# Exploring a nanobody against an Oceanibaculum DUF3168 protein

The target is a DUF3168 domain-containing protein from Oceanibaculum.

Target sequence: MEQALAAWLLAQLPVAAILGARLYPLVLPQEGQLPAATYQRIGADIEYDLDGPAGLERPLVQIDCWGSSFADARGLAGAIRDALHGYAGPMGDVTVQRIIIEREADEYEAETQLYRCGADYRISVST

Starting nanobody, numbered sequentially rather than by an antibody scheme: EVQLVESGGGLVQAGGSLRLSCVASGIDISDNITAWYRQPPGNERDWVATIYDASTYYADSVKGRFTVSRDNAKNTLYLQMNSLEPEDTATYYCWDNDYDIWGQGTLVTVSS

Co-folded model of the target and the binder:
Amino acid sequence: MEQALAAWLLAQLPVAAILGARLYPLVLPQEGQLPAATYQRIGADIEYDLDGPAGLERPLVQIDCWGSSFADARGLAGAIRDALHGYAGPMGDVTVQRIIIEREADEYEAETQLYRCGADYRISVST
Amino acid sequence: EVQLVESGGGLVQAGGSLRLSCVASGIDISDNITAWYRQPPGNERDWVATIYDASTYYADSVKGRFTVSRDNAKNTLYLQMNSLEPEDTATYYCWDNDYDIWGQGTLVTVSS
Repeated sequence: MEQALAAWLLAQLPVAAILGARLYPLVLPQEGQLPAATYQRIGADIEYDLDGPAGLERPLVQIDCWGSSFADARGLAGAIRDALHGYAGPMGDVTVQRIIIEREADEYEAETQLYRCGADYRISVST
Repeated sequence: EVQLVESGGGLVQAGGSLRLSCVASGIDISDNITAWYRQPPGNERDWVATIYDASTYYADSVKGRFTVSRDNAKNTLYLQMNSLEPEDTATYYCWDNDYDIWGQGTLVTVSS
């Protein structure tokens, strides 16, 4: 799911205009250009019934936007949010039913000396 | 050693076709997000096309003319370019998202 989301985001022009190819799984590369984003699957809810999985999954994907300033990190996070908010339709080989933001958090990360604007997206998909 | 190697670039007249190849070695690209980018002379690198699994995505400027595909058995990414225009002149790069690696590029020149 998270790779299908990443491929889809790279193709969204308002996002691509800011992000370019700087969307990375899990961790930022050392000395990479900013702003950039990381993506990570951090969980999933799988619906079950008496016949096994109900064919609906709700993966949770964390997207962190990183910038040397808060404005840069927030600007990228906003573009990604605008692309994902309210989207329903095809995404790779699955159909997205809805996307909601379960959590947002902004912070300064002292180890990297970067601003991080993070969001957890709950994505309901039919398989 | 992990690398991506592009080939198939060259000089072509407007309206012509080329097929670019990107052979991956040291990694398996079958399940990865892979893409083509291009850098026109004196300009920034622009996104062209992305493939992940069975899904393909294209920049508006190339839709209907370019086709991205992948042969998993050959570990090779392709870009079929039809109806080429002088504005398609650029160095074309392939990219793998999972490893964040780029090829060295192949030059495509479209003459009018």

Every structure and outcome here is a computed prediction, and nothing has been measured.

## 1. I33L and Y52H

In the parent, meaning the best design so far, I33 of CDR1 rests on target Q3, A6 and A7, and Y52 of CDR2 on target Q3, A4 and A7. Which way, if any, do I33L and Y52H together move binding?

Downward, the prediction says. The nanobody sits differently, with L33 against target I18 and H52 lacking a lasting contact. Either mutation could be responsible.

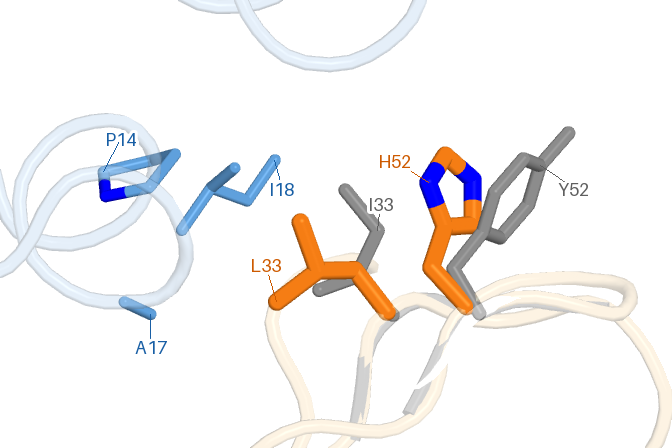
I33L and Y52H near target P14, A17 and I18, with the parent overlaid on the new pose, old side chains gray, new ones orange and target residues blue. The close-ups each come from a single predicted structure, whose polar contacts are dashed; the text counts only contacts that most of the models share.

## 2. Y52S

Binder Y52 covers Q3, A4 and A7 on the target's first helix. What is the consequence of Y52S?

Greatly reduced predicted binding. No reliable bound arrangement emerges, probably because serine is too small and polar to cover the alanine methyl groups.

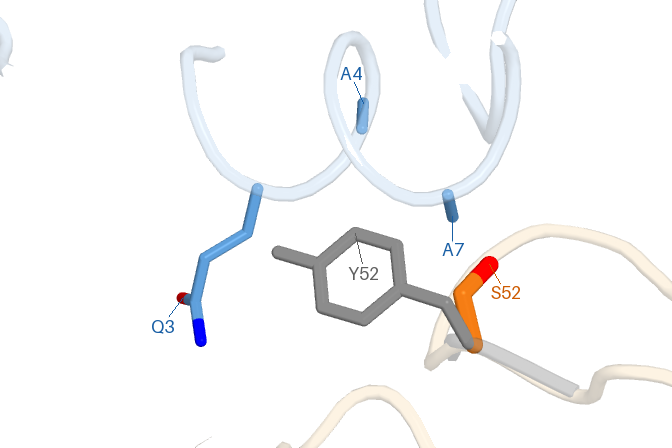
Y52S overlaid on the parent's pose, beside target Q3, A4 and A7.

## 3. Y52F

Suppose Y52F removes just the hydroxyl from the binder ring lying on target Q3, A4 and A7. What happens?

Little change is predicted, and the parent stays. F52 touches the same residues, while binder S55 gains packing against target G92. The hydroxyl appears dispensable.

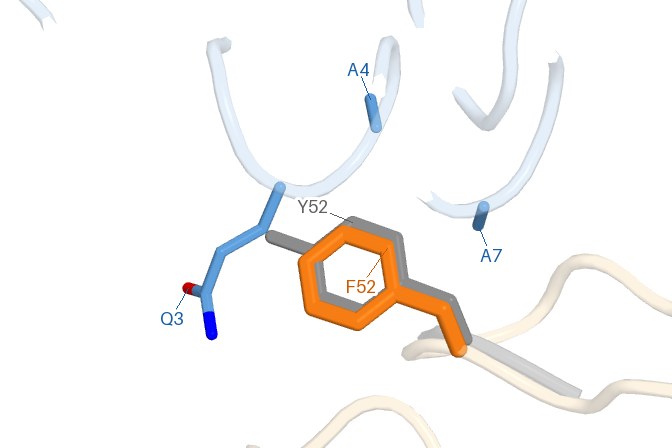
Y52F with target Q3, A4 and A7.

## 4. Y52I and D53S

Binder Y52 meets the first helix, while D53 lies near the similarly negative target D93. Do Y52I and D53S make a weaker or stronger partner?

Much weaker, as modelled, with no dependable placement on the target. Removing a repulsion ought to help, so branched isoleucine replacing a flat ring is the likelier cause, though neither mutation is tested alone.

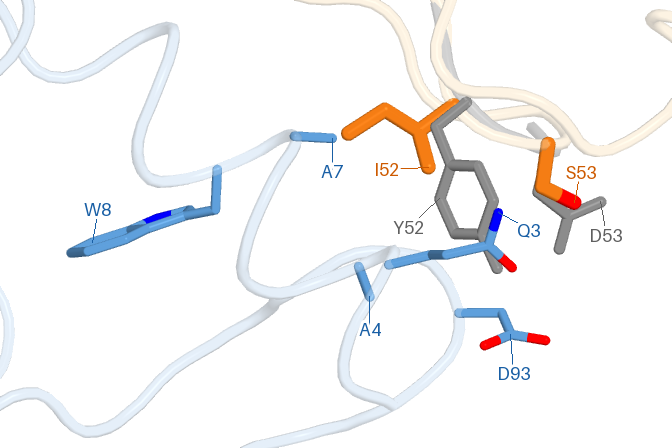
Y52I and D53S overlaid on the parent's pose, with target Q3, A4, A7, W8 and D93.

## 5. I33G

Binder I33 nestles against target Q3, A6 and A7. Does I33G make the nanobody stickier?

No, it is predicted to be far less sticky, and its position becomes uncertain. Glycine presumably leaves a gap over the helix and may also loosen CDR1.

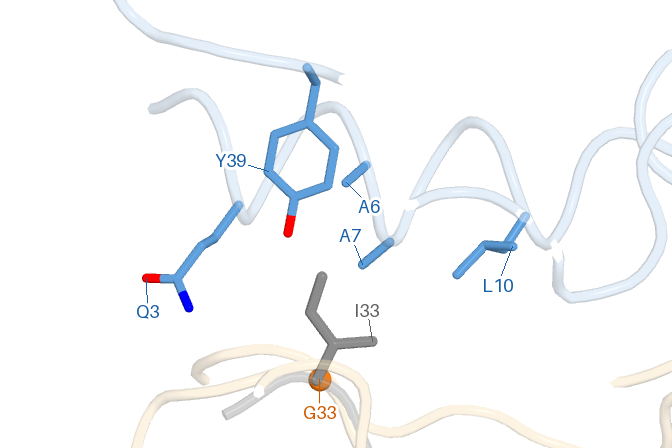
I33G overlaid on the parent's pose, near target Q3, A6, A7, L10 and Y39.

## 6. Y52H

Y52H, now alone, changes the binder ring facing target Q3, A4 and A7. Is this a better binder than the parent?

No, a far poorer one is expected, and no convincing complex forms. Histidine is aromatic but smaller and more polar than tyrosine or phenylalanine, suggesting that this patch needs a broad hydrophobic face.

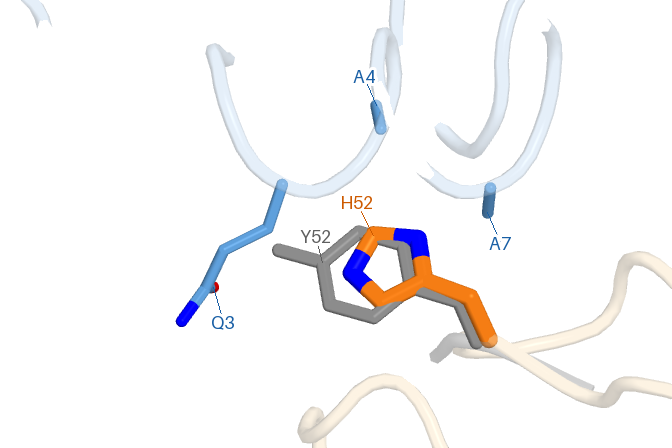
Y52H beside target Q3, A4 and A7.

## 7. Y57R

Binder Y57, in CDR2, lies against target A7, W8 and A11. In what direction, if any, does Y57R shift binding?

Sharply downward in the prediction. The nanobody finds no well-defined seat, plausibly because a flexible, charged side chain suits this nonpolar patch poorly.

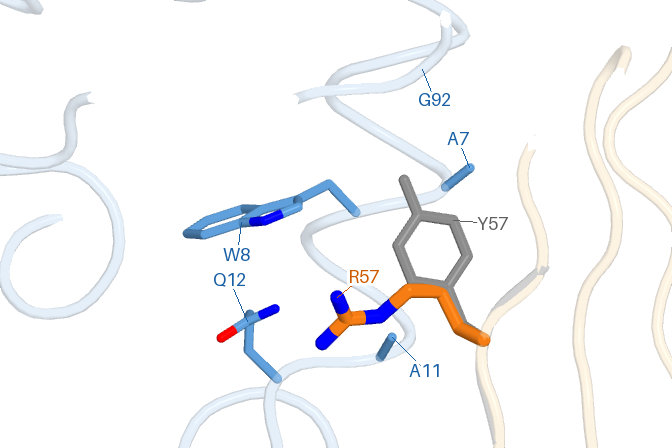
Y57R overlaid on the parent's pose, with target A7, W8, A11, Q12 and G92.

## 8. D98E

Binder D98, in CDR3, hydrogen-bonds to target Q3. What does D98E mean for binding?

Enhanced predicted binding, so this variant becomes the parent. Glutamate keeps the charge and adds a methylene group, yet E98 only grazes target Q3 and P25. These contacts do not explain the gain.

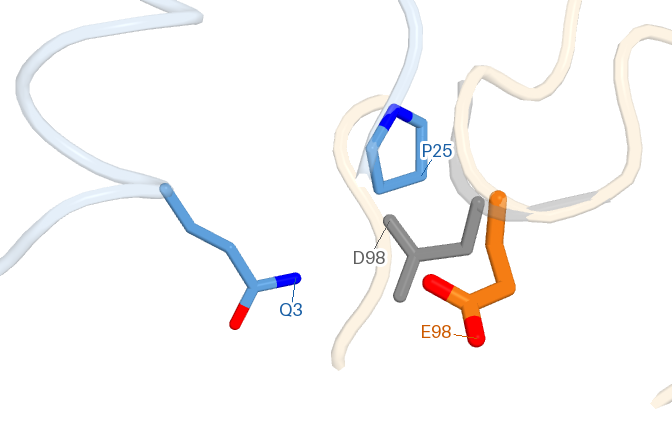
D98E with target Q3 and P25.

## 9. Y57M

Suppose Y57M replaces the binder ring on target A7, W8 and A11 with a flexible nonpolar chain. What happens to binding?

It is expected to weaken greatly. M57 still reaches the same residues, so hydrophobic contact alone seems insufficient. Tyrosine's rigid shape or its hydroxyl may matter.

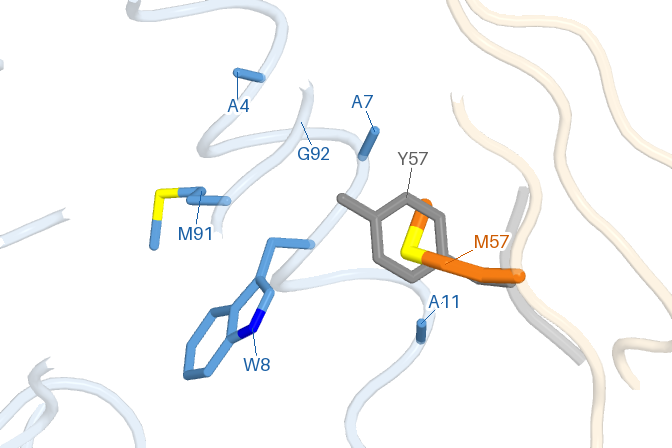
Y57M among target A4, A7, W8, A11, M91 and G92.

## 10. Y57K and D100E

Binder Y57 covers target A7, W8 and A11, and D100 of CDR3 touches target Y24. Is the variant with Y57K and D100E a weaker or stronger partner?

Far weaker, by prediction, with no trustworthy bound structure. Lysine on the nonpolar patch is a plausible cause, but the effect of D100E cannot be separated.

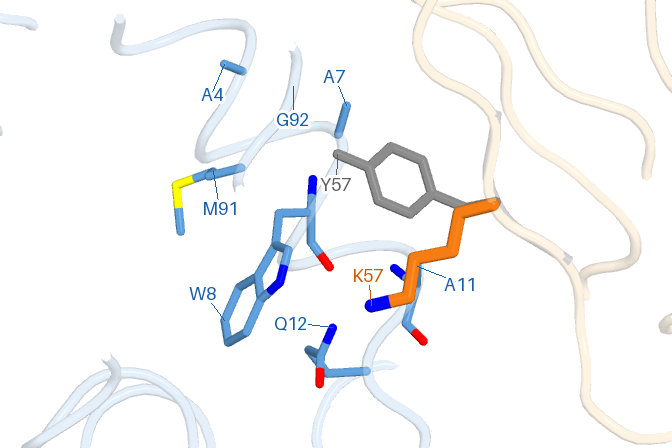
Y57K overlaid on the parent's pose, near target A7, W8, A11 and their neighbours.

## 11. D53K and S55A

In the parent's CDR2, D53 sits near the negative target D93, and S55 now only brushes target G92 and D93. Do D53K and S55A make the nanobody stickier?

Yes, it is modelled as stickier, and both mutations carry forward. K53 lies against target D93 and forms a salt bridge with it, while A55 fits against target G92. Turning repulsion into attraction probably helps, although alanine may share the credit.

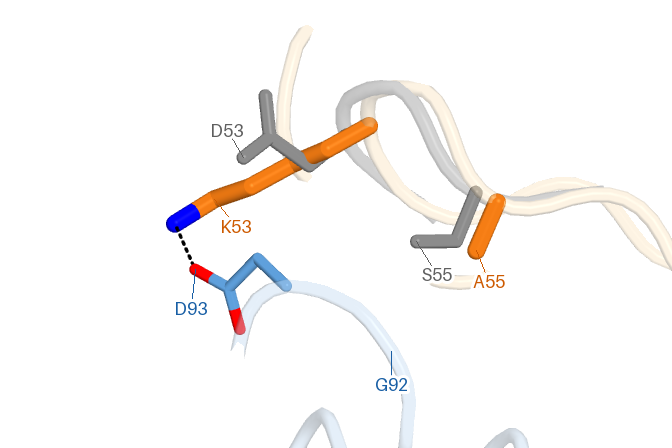
D53K and S55A with target G92 and D93.

## 12. I33V and W95M

Binder I33 contacts target Q3, A6 and A7, and W95 of CDR3 spans target L10 and A21. Do I33V and W95M improve on the parent?

No, the predicted binding is much poorer. V33 loses target A6, and M95 loses L10 and scarcely reaches A21. New contacts from binder T50 to target A7 and binder E98 to target Q3 do not compensate. Both smaller side chains may leave the interface underfilled.

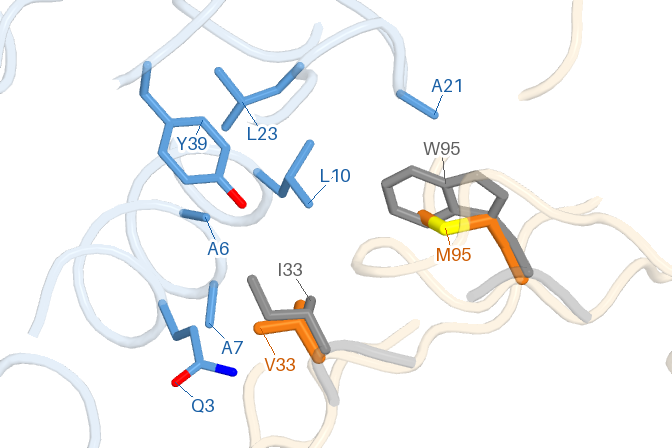
I33V and W95M with target Q3, A6, A7, L10, A21, L23 and Y39.

## 13. Y57G

In this parent, Y57 covers target A7, W8 and A11 and also hydrogen-bonds to the backbone of target G92. Which way, if any, does Y57G move binding?

Steeply downward, as computed, leaving no clear binding orientation. Glycine can supply neither the ring's packing nor its hydroxyl, which likely explains the loss.

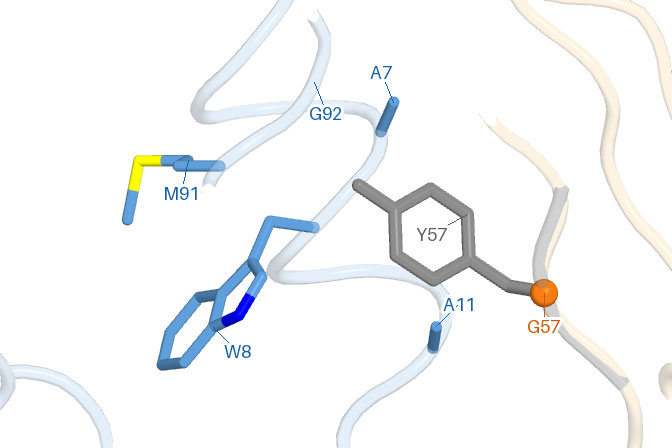
Y57G overlaid on the parent's pose, with target A7, W8, A11, M91 and G92.

## 14. T34S and A54S

Binder T34 in CDR1 and A54 in CDR2 make no consistent contact with the target. What follows from T34S and A54S?

Essentially unaltered predicted binding, so the parent is retained. Neither serine engages the target steadily, which probably explains why these small changes are tolerated.

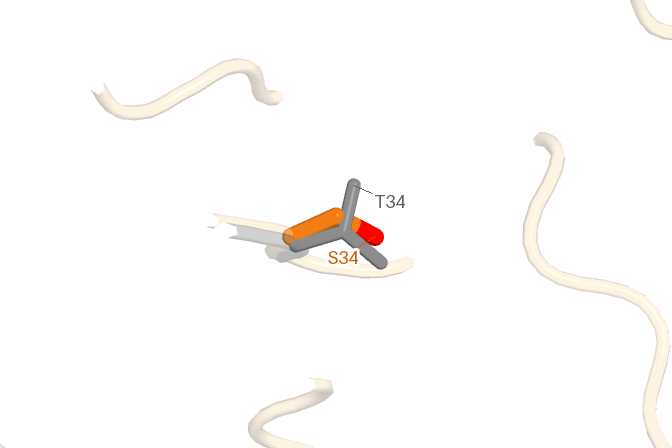
T34S, with no target residue close enough to draw.

## 15. N97H

Binder N97, in CDR3, hydrogen-bonds to target Y39 and the backbone of target L23. Suppose N97H is introduced: what happens to binding?

It is predicted to improve, making this the new parent. H97 keeps the backbone bond and now rests against Y39 instead of hydrogen-bonding to it. In the binder framework, Y37 gains contact with target G20, and W47 and D60 with target L13. A ring that both packs and hydrogen-bonds may seat the nanobody more snugly.

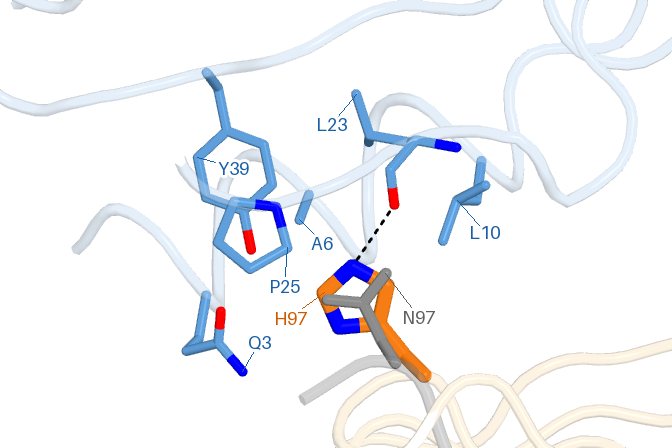
N97H among target Q3, A6, L10, L23, P25 and Y39.

## 16. A55S and H97N

Binder A55 touches target G92, while H97 engages target L23 and Y39. Does restoring the starting residues with A55S and H97N give a weaker or stronger partner?

A much weaker one, the prediction indicates. S55 touches target G92 and hydrogen-bonds to its backbone, and N97 makes its original hydrogen bonds. However, binder Y37 loses target G20, and binder D60 loses target L13. Added hydrogen bonds apparently need not outweigh packing. Variant 15 suggests that losing histidine contributes, while serine's share is uncertain.

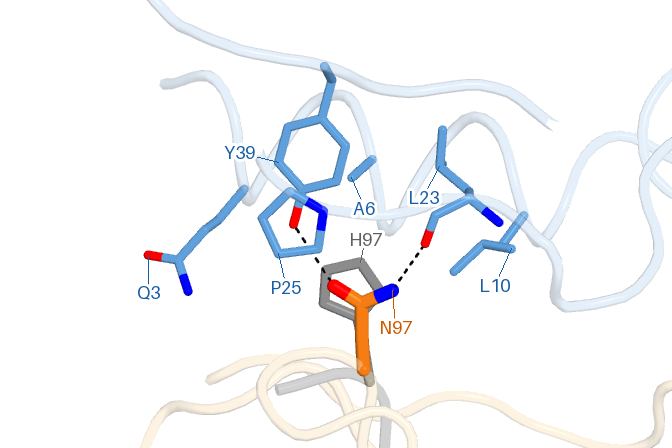
H97N among target Q3, A6, L10, L23, P25 and Y39.

## 17. Y57K

Binder Y57 holds its contacts with target A7, W8, A11 and the G92 backbone. Does Y57K alone make the nanobody stickier?

No, far less sticky in the prediction, with no settled place on the target. As with arginine, losing the ring and bringing charge to a nonpolar patch are the likely costs.

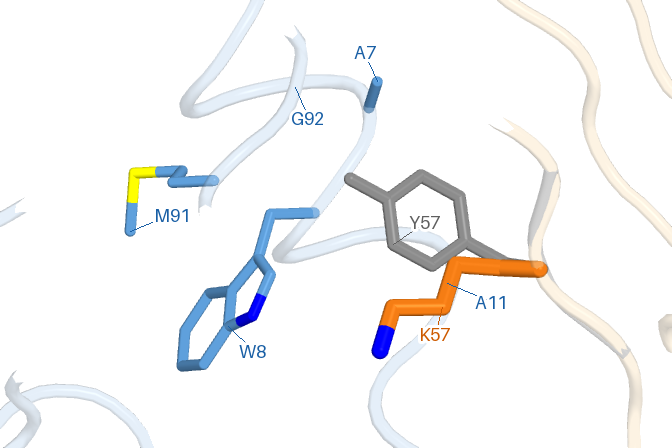
Y57K overlaid on the parent's pose, with target A7, W8, A11, M91 and G92.

## What does this target want from a binder?

The best design overall is variant 15, carrying D53K, S55A, N97H and D98E. It is predicted to bind far better than the start, with a confidently modelled interface.

Final sequence: EVQLVESGGGLVQAGGSLRLSCVASGIDISDNITAWYRQPPGNERDWVATIYKAATYYADSVKGRFTVSRDNAKNTLYLQMNSLEPEDTATYYCWDHEYDIWGQGTLVTVSS

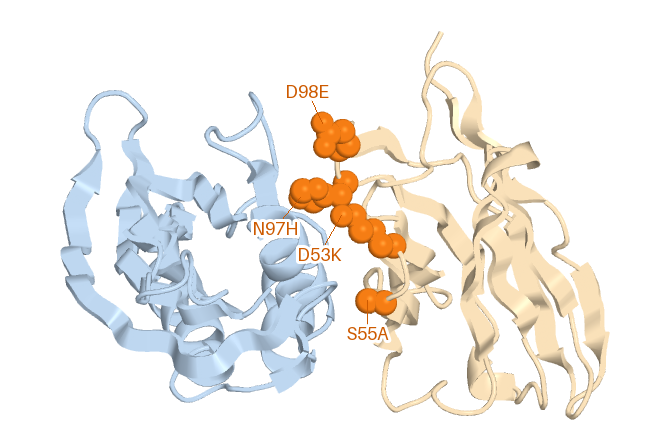
The whole final complex, with the target pale blue, the binder pale orange and side chains that differ from the start as orange spheres.

Over the target's alanine-rich first helix, the predictions favor bulky, largely hydrophobic binder residues: isoleucine at 33, tyrosine or phenylalanine at 52, and tyrosine at 57. Binder W95, on target L10 and A21, also looks worth keeping, though it is never changed alone. Framework residues Y37, W47, D60 and W102 extend the interface.

Around this core, they favor histidine at binder position 97, facing target L23 and Y39, and lysine at 53 paired with alanine at 55, facing target D93 and G92. Glutamate is preferred to aspartate at binder position 98, for reasons that remain unclear.

They disfavor glycine at 33, serine or histidine at 52, shrinking 33 and 95 together, and every replacement tried at 57, whether charged, nonpolar or small.